# Mutating a minibinder against bacterial ribose-phosphate diphosphokinase

Target, ribose-phosphate diphosphokinase: MPGGPILADYIKEKNLENPVVVSPDLGGVSRARLIAEKLSCSIAIIDKRRPEPGVAEVMNLIGSVEGKTAIMVDDMVDTAGSLTEGARALMKFGAKEVYACCTHPVLTDPAIARLEESNITELIVTNTIPLPPEKRHPKIKVLSVAPILAETILRIYNELSVSQLFED

Starting binder: NRHKEAMIVTLAQMATAVLAGESGDVRAMAAMGMDPAFVRRERREFRRDAQNLARILRMSARNVKNPRARRILRRNIRILERLLRQN

Predicted structure:
């Protein structure tokens, strides 16, 4: 069961105002584009660069989030350090609000504390990796795979019903 | 069509197991004293998904020809009904 379509469907149903999908780096653009196409919106890319050895990283933005609802997309979130740093940067670049989503919510300490303190409105994940109750938080929306399994059953049931109509 | 009935049974067991875990999680979050509004939202979504699966399994149980498959589907319906009573 692919997690991307589940995430995209949920985000579309939220009807977020003026959305833009944000890739946390150049390597994630394909993932971001998939969701952006579903939402019929643009993408932006966070580009981290170290100008010189020993100098702190500088975050630049390819594209624009000004006045938009930014939706960060990643395949996983571990300690949420990069995620919350990126969300802070997006607010500096003019985003009105920041959402995040990922397929694999690892959420190793101190991820929950970082999310609570962050400007992320909601982190949207799937339950493809079980998320125990101690890692639950109002900012974390866990999407169940149960409805997709139920829909699959319904499709097979419909095929079975049609097949039975053509039997002697 | 024996393969299709077997697929339905396997998927039903998987979906029921997912929902059983979610039922336990909702109850645990309530017991931990998490924000009542958050717990109510999670409970509502769990109930919607469990009711939908139960509806689909009842439809499937009426239509499958294999008695063993039918029995397994009905067992999973009973599990879902119990989970709904618990939440």
């Amino acid at each position: 069961m692919p997690g991307g379509p589940i995430l995209a469907d949920y985000i579309k149903e939220k009807n977020l105002e003026n959305p833009v999908v944000v890739s946390p780096d150049l390597g994630g653009v394909s993932r971001a584009r998939l969701i952006a196409e579903k939402l019929s919106c643009s993408i932006a890319i966070i580009d981290k660069r170290r100008p010189e050895p020993g100098v702190a990283e500088v975050m630049n933005l390819i594209g624009s989030v000004e006045g938009k609802t930014a939706i960060m997309v990643d395949d996983m979130v571990d300690t949420a350090g990069s995620l919350t740093e990126g969300a802070r940067a997006l607010m500096k670049f003019g985003a009105k609000e920041v959402y995040a989503c990922c397929t694999h919510p690892v959420l190793t300490d101190p991820a929950i504390a970082r999310l609570e303190e962050s400007n992320i409105t909601e982190l949207i994940v799937t339950n493809t990796i079980p998320l125990p109750p101690e890692k639950r938080h109002p900012k974390i929306k866990v999407l169940s795979v149960a409805p997709i399994l139920a829909e699959t059953i319904l499709r097979i049931y419909n095929e079975l019903s049609v097949s039975q109509l053509f039997e002697d | 069509n024996r393969h299709k009935e077997a697929m339905i049974v396997t998927l039903a067991q998987m979906a029921t197991a997912v929902l059983a875990g979610e039922s336990g999680d909702v109850r645990a979050m309530a017991a931990m004293g998490m924000d009542p509004a958050f717990v109510r939202r999670e409970r509502r979504e769990f109930r919607r998904d469990a009711q939908n699966l139960a509806r689909i399994l009842r439809m499937s149980a009426r239509n499958v020809k294999n008695p063993r498959a039918r029995r397994i589907l009905r067992r999973n319906i009973r599990i879902l009904e119990r989970l709904l009573r618990q939440n």

All structures and outcomes here are computed predictions, and none has been tested by experiment.

## The two ends of the binder

The first candidate is N1H. In the binder's opening loop, N1 rests against target L160 and hydrogen bonds to target S163 and E167. The candidate ranks level with the starting design, which remains the incumbent. Histidine keeps the L160 contact but neither hydrogen bond, while binder K4 gains a salt bridge to target E159. Either the terminal hydrogen bonds matter little or the new bridge offsets them.

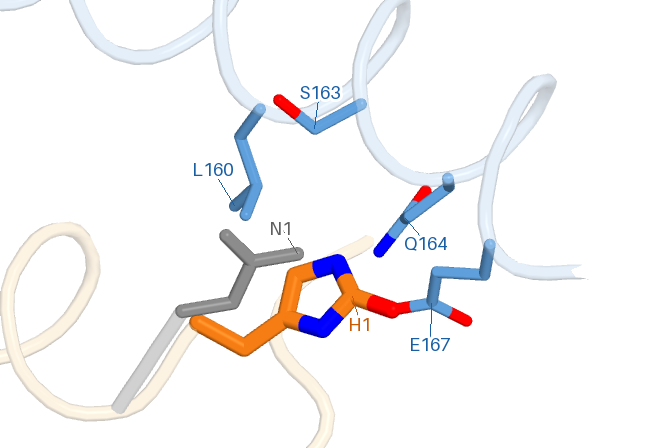
N1H near target L160, S163, Q164 and E167, with the old side chain in gray, the new one in orange and target residues in blue. These views use one predicted model apiece and draw its polar contacts as dashes; the text counts only contacts that most of the models share.

L83N changes a leucine in binder helix 3 that has no persistent contact with the target. It ranks higher and becomes the incumbent. The asparagine does not engage the target either, so the contacts leave this gain unexplained.

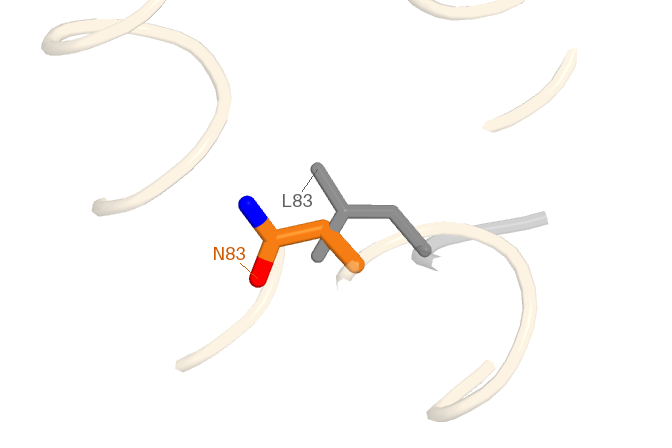
L83N, with no target residue near enough to be drawn.

## The hydrophobic face around target L149 and I153

Next is A15F, in binder helix 1, where the alanine's methyl group sits against target L149. This mutation is expected to hurt badly. The ring reaches target A146, L149 and A150, but binder M14 loses L149 and binder L53 loses A150. Farther away, binder N63 switches a hydrogen bond from target S161 to Y157. The ring probably wedges into a space that is already filled, displacing its neighbors.

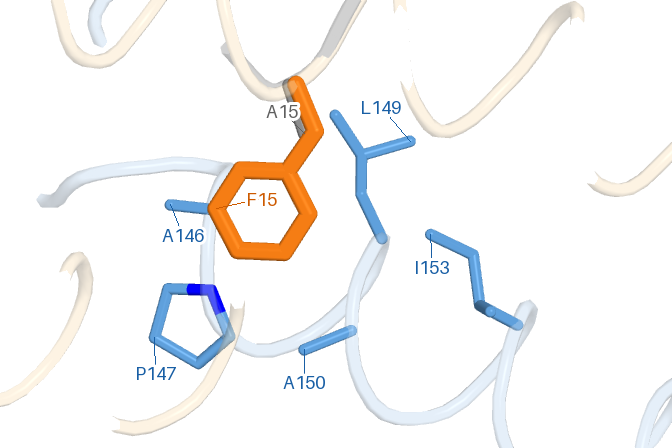
A15F among target A146, P147, L149, A150 and I153.

A15W replaces the same alanine, and its contact with target L149, with a larger aromatic group. It too ranks far lower. The binder's placement is too uncertain for new contacts to be assigned, but both results suggest that this site lacks room for a ring.

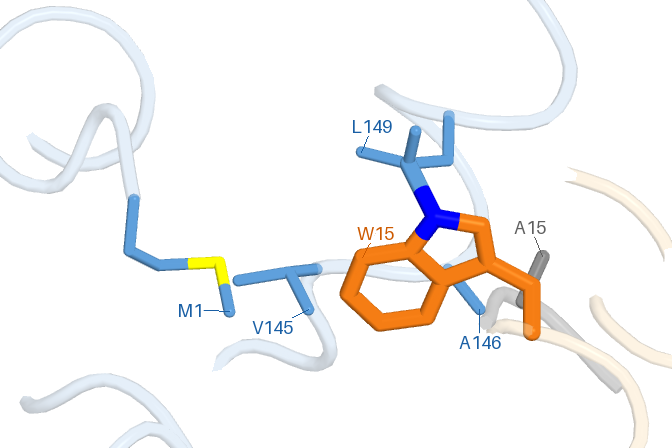
A15W, drawn with target M1, V145, A146 and L149.

In binder helix 2, S60V replaces a serine that only grazes target I153 and Y157. The ranking is essentially unchanged. Valine settles against Y157, and binder N63 gains a hydrogen bond to that tyrosine. However, binder I56 loses target I153 and L154, and binder K4 loses target L160. The added hydrophobic surface seems to redistribute packing without improving it.

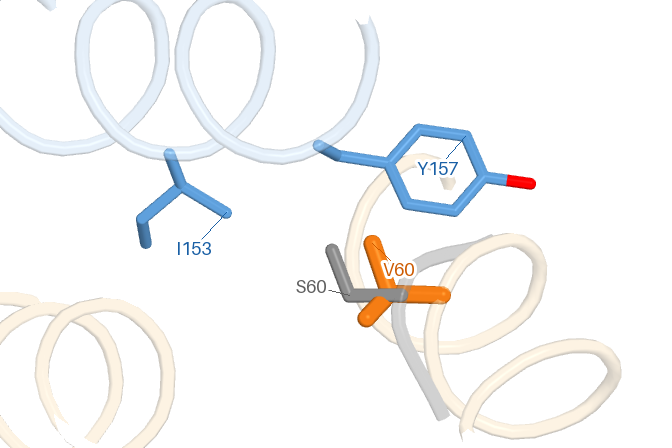
S60V beside target I153 and Y157.

A12L enlarges a helix 1 alanine that lies just within reach of target I153. By the score, it is far inferior to the incumbent. Leucine does pack against I153, but binder I8 loses that residue, while binder L11 and M14 lose target T152 and L149, respectively. As at position 15, a small side chain probably lets the helix lie close enough for its neighbors to make contact.

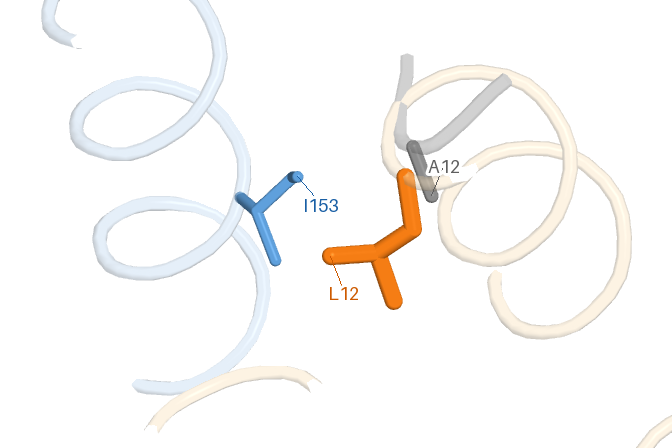
A12L next to target I153.

## The rim at target L160 and Q164

E5Y changes a glutamate early in binder helix 1 that, in the incumbent, only brushes target L160. The two designs rank about equally. Tyrosine lies against target L160 and Q164 and hydrogen bonds to Q164 and E167. Binder S60, N63 and K65 also gain contacts, but binder I8 loses target I153, and N63 loses its bond to target S161. There is apparently room for a ring here, though gains at the rim may be offset by poorer central packing.

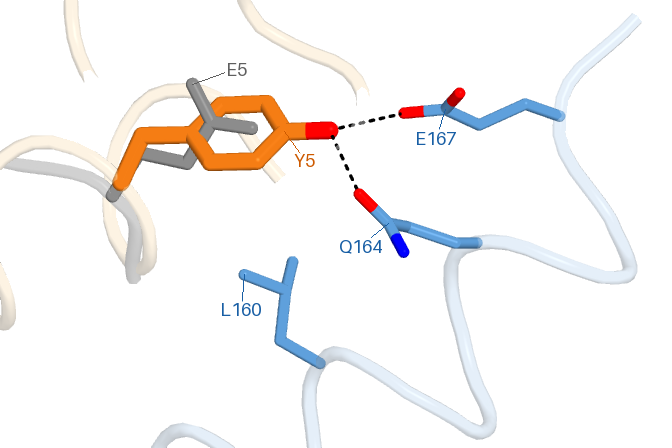
E5Y with target L160, Q164 and E167.

## The backbone at target P133 and R136

M34Q falls in the loop between binder helices 1 and 2, where methionine leans on target R136. The candidate is superior by the score and becomes the incumbent, carrying L83N+M34Q. Glutamine hydrogen bonds to the backbone of target P133 and R136. Its amide has about the reach of methionine and can donate hydrogen bonds, which likely suits the exposed backbone here better than a nonpolar side chain does.

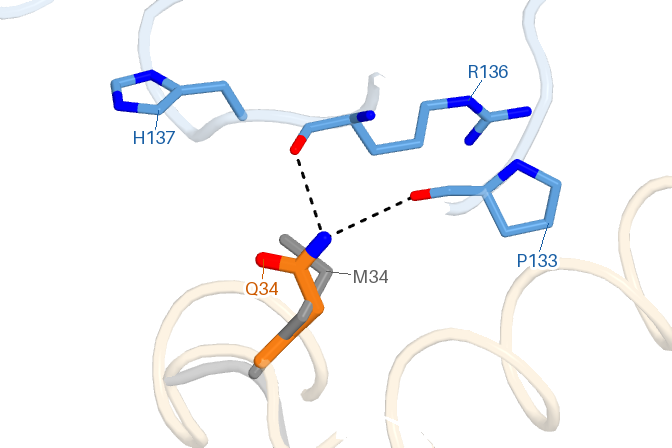
M34Q beside target P133, R136 and H137.

## Binder helix 2 and the loop after it

K65R alters a loop lysine that touches target Q164 and forms a salt bridge with target E167. It is expected to make little difference. Arginine preserves the positive charge and both interactions, so an even result is unsurprising.

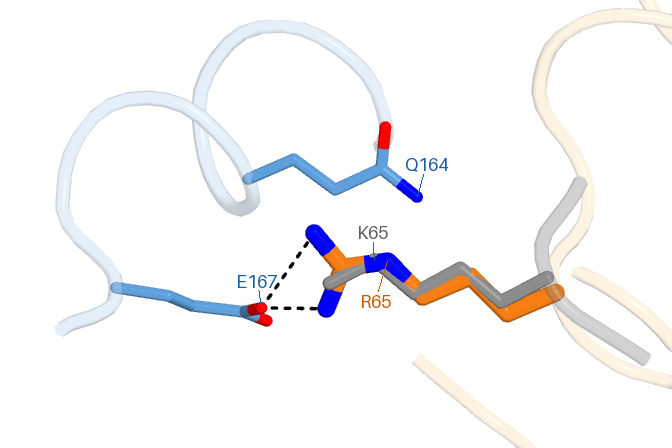
K65R facing target Q164 and E167.

N63S shortens a residue at the end of binder helix 2. The asparagine packs against target Y157, hydrogen bonds to target S161 and Q164, and makes a further bond to Q164 involving backbone. The candidate ranks alongside the incumbent. Serine retains the Y157 contact and the backbone bond but gives up the other hydrogen bonds. These probably add little, perhaps because water can satisfy the same groups.

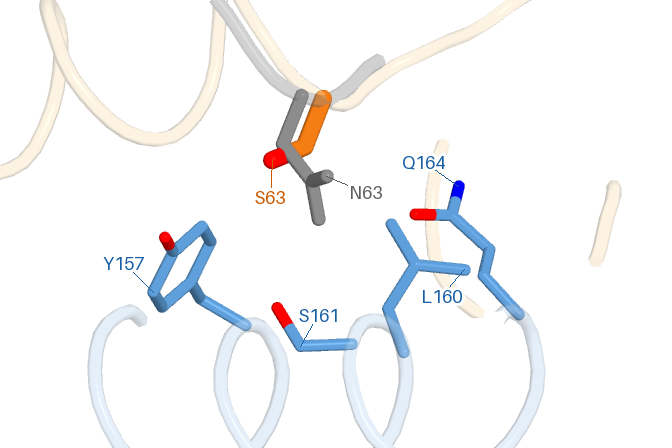
N63S near target Y157, L160, S161 and Q164.

D49G removes a helix 2 side chain that rests on target P147. It is expected neither to help nor to hurt. Glycine has no lasting target contact, and binder N63 loses its bond to target S161. A charged aspartate is a poor match for a nonpolar proline ring, so the contact may have been worth little.

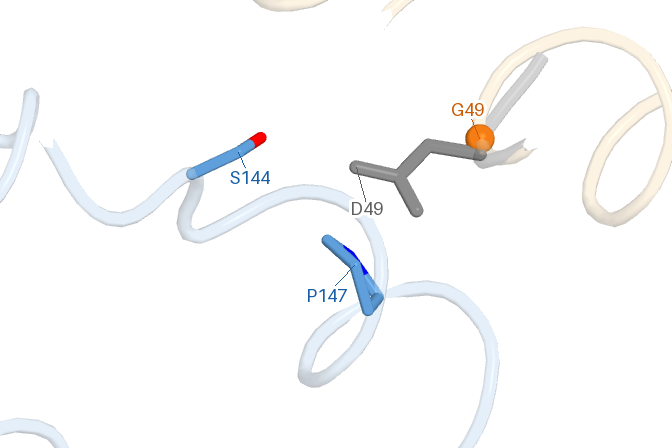
D49G near target S144 and P147.

## The charge on target R136

In binder helix 1, D25Y replaces an aspartate that both packs against target R136 and forms a salt bridge with it. The candidate ranks lower. Tyrosine still touches R136 but cannot pair with its charge. Binder M29 also loses R136, and binder M32 loses target P133 and E134. New polar contacts elsewhere, including a salt bridge from binder E42 to target K141, do not compensate, and binder R41 comes close to the like charge of K141. Lost charge pairing and added bulk may both contribute.

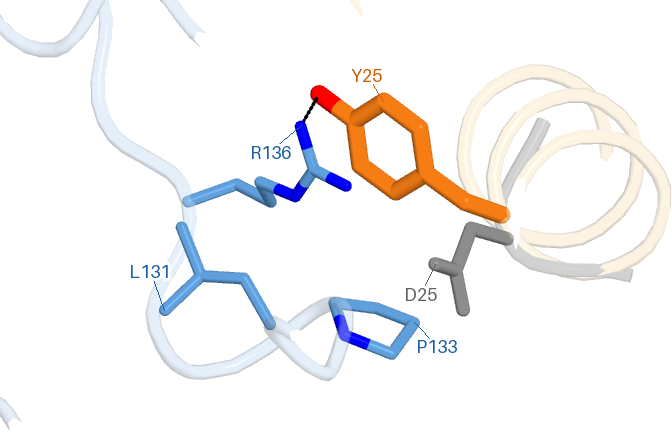
D25Y with target L131, P133 and R136.

## The charge on target E167

K65Q puts a neutral side chain in place of the binder lysine that contacts target Q164 and pairs with target E167. The ranking holds about steady. Glutamine only skims Q164, and the salt bridge is gone. Since lysine, arginine and glutamine fare alike, this peripheral charge pair appears dispensable.

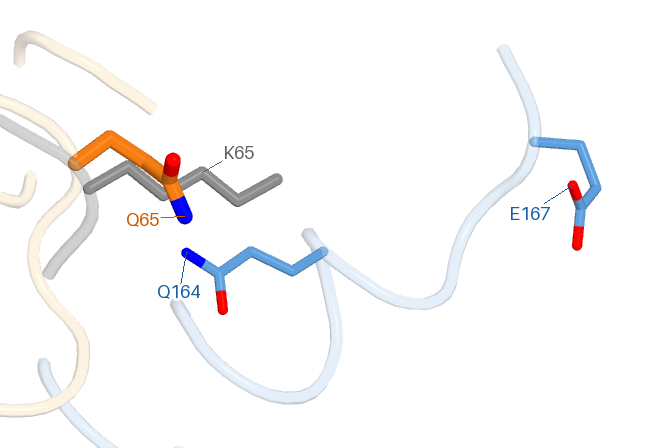
K65Q near target Q164 and E167.

## Binder helix 1 near target V145 and P130

V18I adds a carbon to a binder valine that packs against target V145. By the score, it is on a par with the incumbent. Isoleucine makes only glancing contact with target N127, S144, V145, A146 and L149, while binder M14 loses L149 and binder K4 loses target L160. The modest enlargement seems tolerated without giving a closer fit.

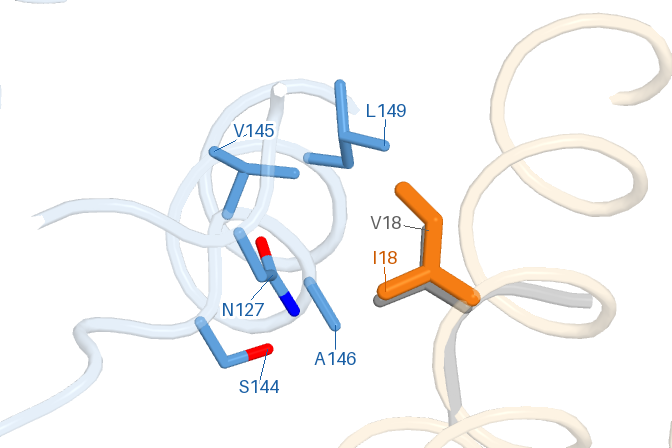
V18I among target N127, S144, V145, A146 and L149.

G21R adds a long side chain at a helix 1 glycine that has no regular contact with the target. The mutation is expected to help, and the candidate becomes the incumbent. Arginine packs against target P130. Binder D25 shifts its packing from target R136 to P133 while keeping the salt bridge to R136. Arginine's long carbon chain may cover previously unused proline surface, and replacing glycine may also steady the helix.

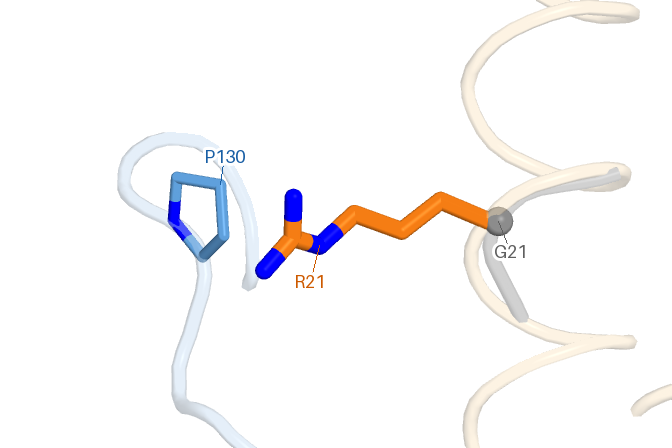
G21R beside target P130.

## The complex as a whole

The best design carries G21R+M34Q+L83N. It ranks far higher than the starting binder, and its interface is predicted with confidence.

Its sequence is: NRHKEAMIVTLAQMATAVLARESGDVRAMAAMGQDPAFVRRERREFRRDAQNLARILRMSARNVKNPRARRILRRNIRILERNLRQN

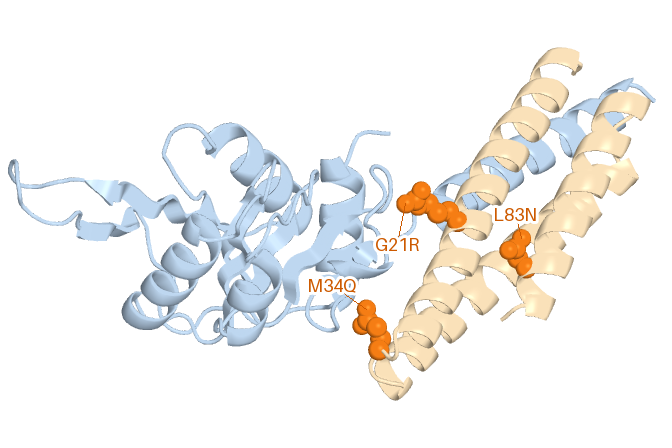
The final complex, with the target in pale blue, the binder in pale orange and side chains that differ from the start as orange spheres.

## What this target wants from a binder

The predictions favor close hydrophobic packing along the target helix from V145 to Y157. Binder M7, I8, L11, M14, A15, V18 and L19 supply it from helix 1, and L53, I56 and M59 from helix 2. Most of these are never mutated here, so their importance is inferred from their contacts. Binder positions 12 and 15 do best as alanine among the residues tried: larger side chains there are expected to hurt severely, even when they add contacts of their own.

Around target P130 to R136, the predictions favor a mix of packing and polar partners: arginine at binder 21 against P130, aspartate at 25 paired with R136, and glutamine at 34 bonded to the backbone. Binder A28, M29, M32 and F38 pack around this patch, while binder E22 hydrogen bonds to target N127 and S144, and binder E42 and E45 pair with target R136 and K141, respectively. Away from the interface, asparagine is preferred to leucine at binder 83, for reasons the contacts do not reveal.

Binder positions 1, 5, 18, 49, 60, 63 and 65 tolerate the changes tried, and extra hydrogen bonds near target Q164 and E167 bring no clear predicted benefit. The changes to avoid are added bulk at binder 12 and 15 and a large neutral ring in place of the charge at 25.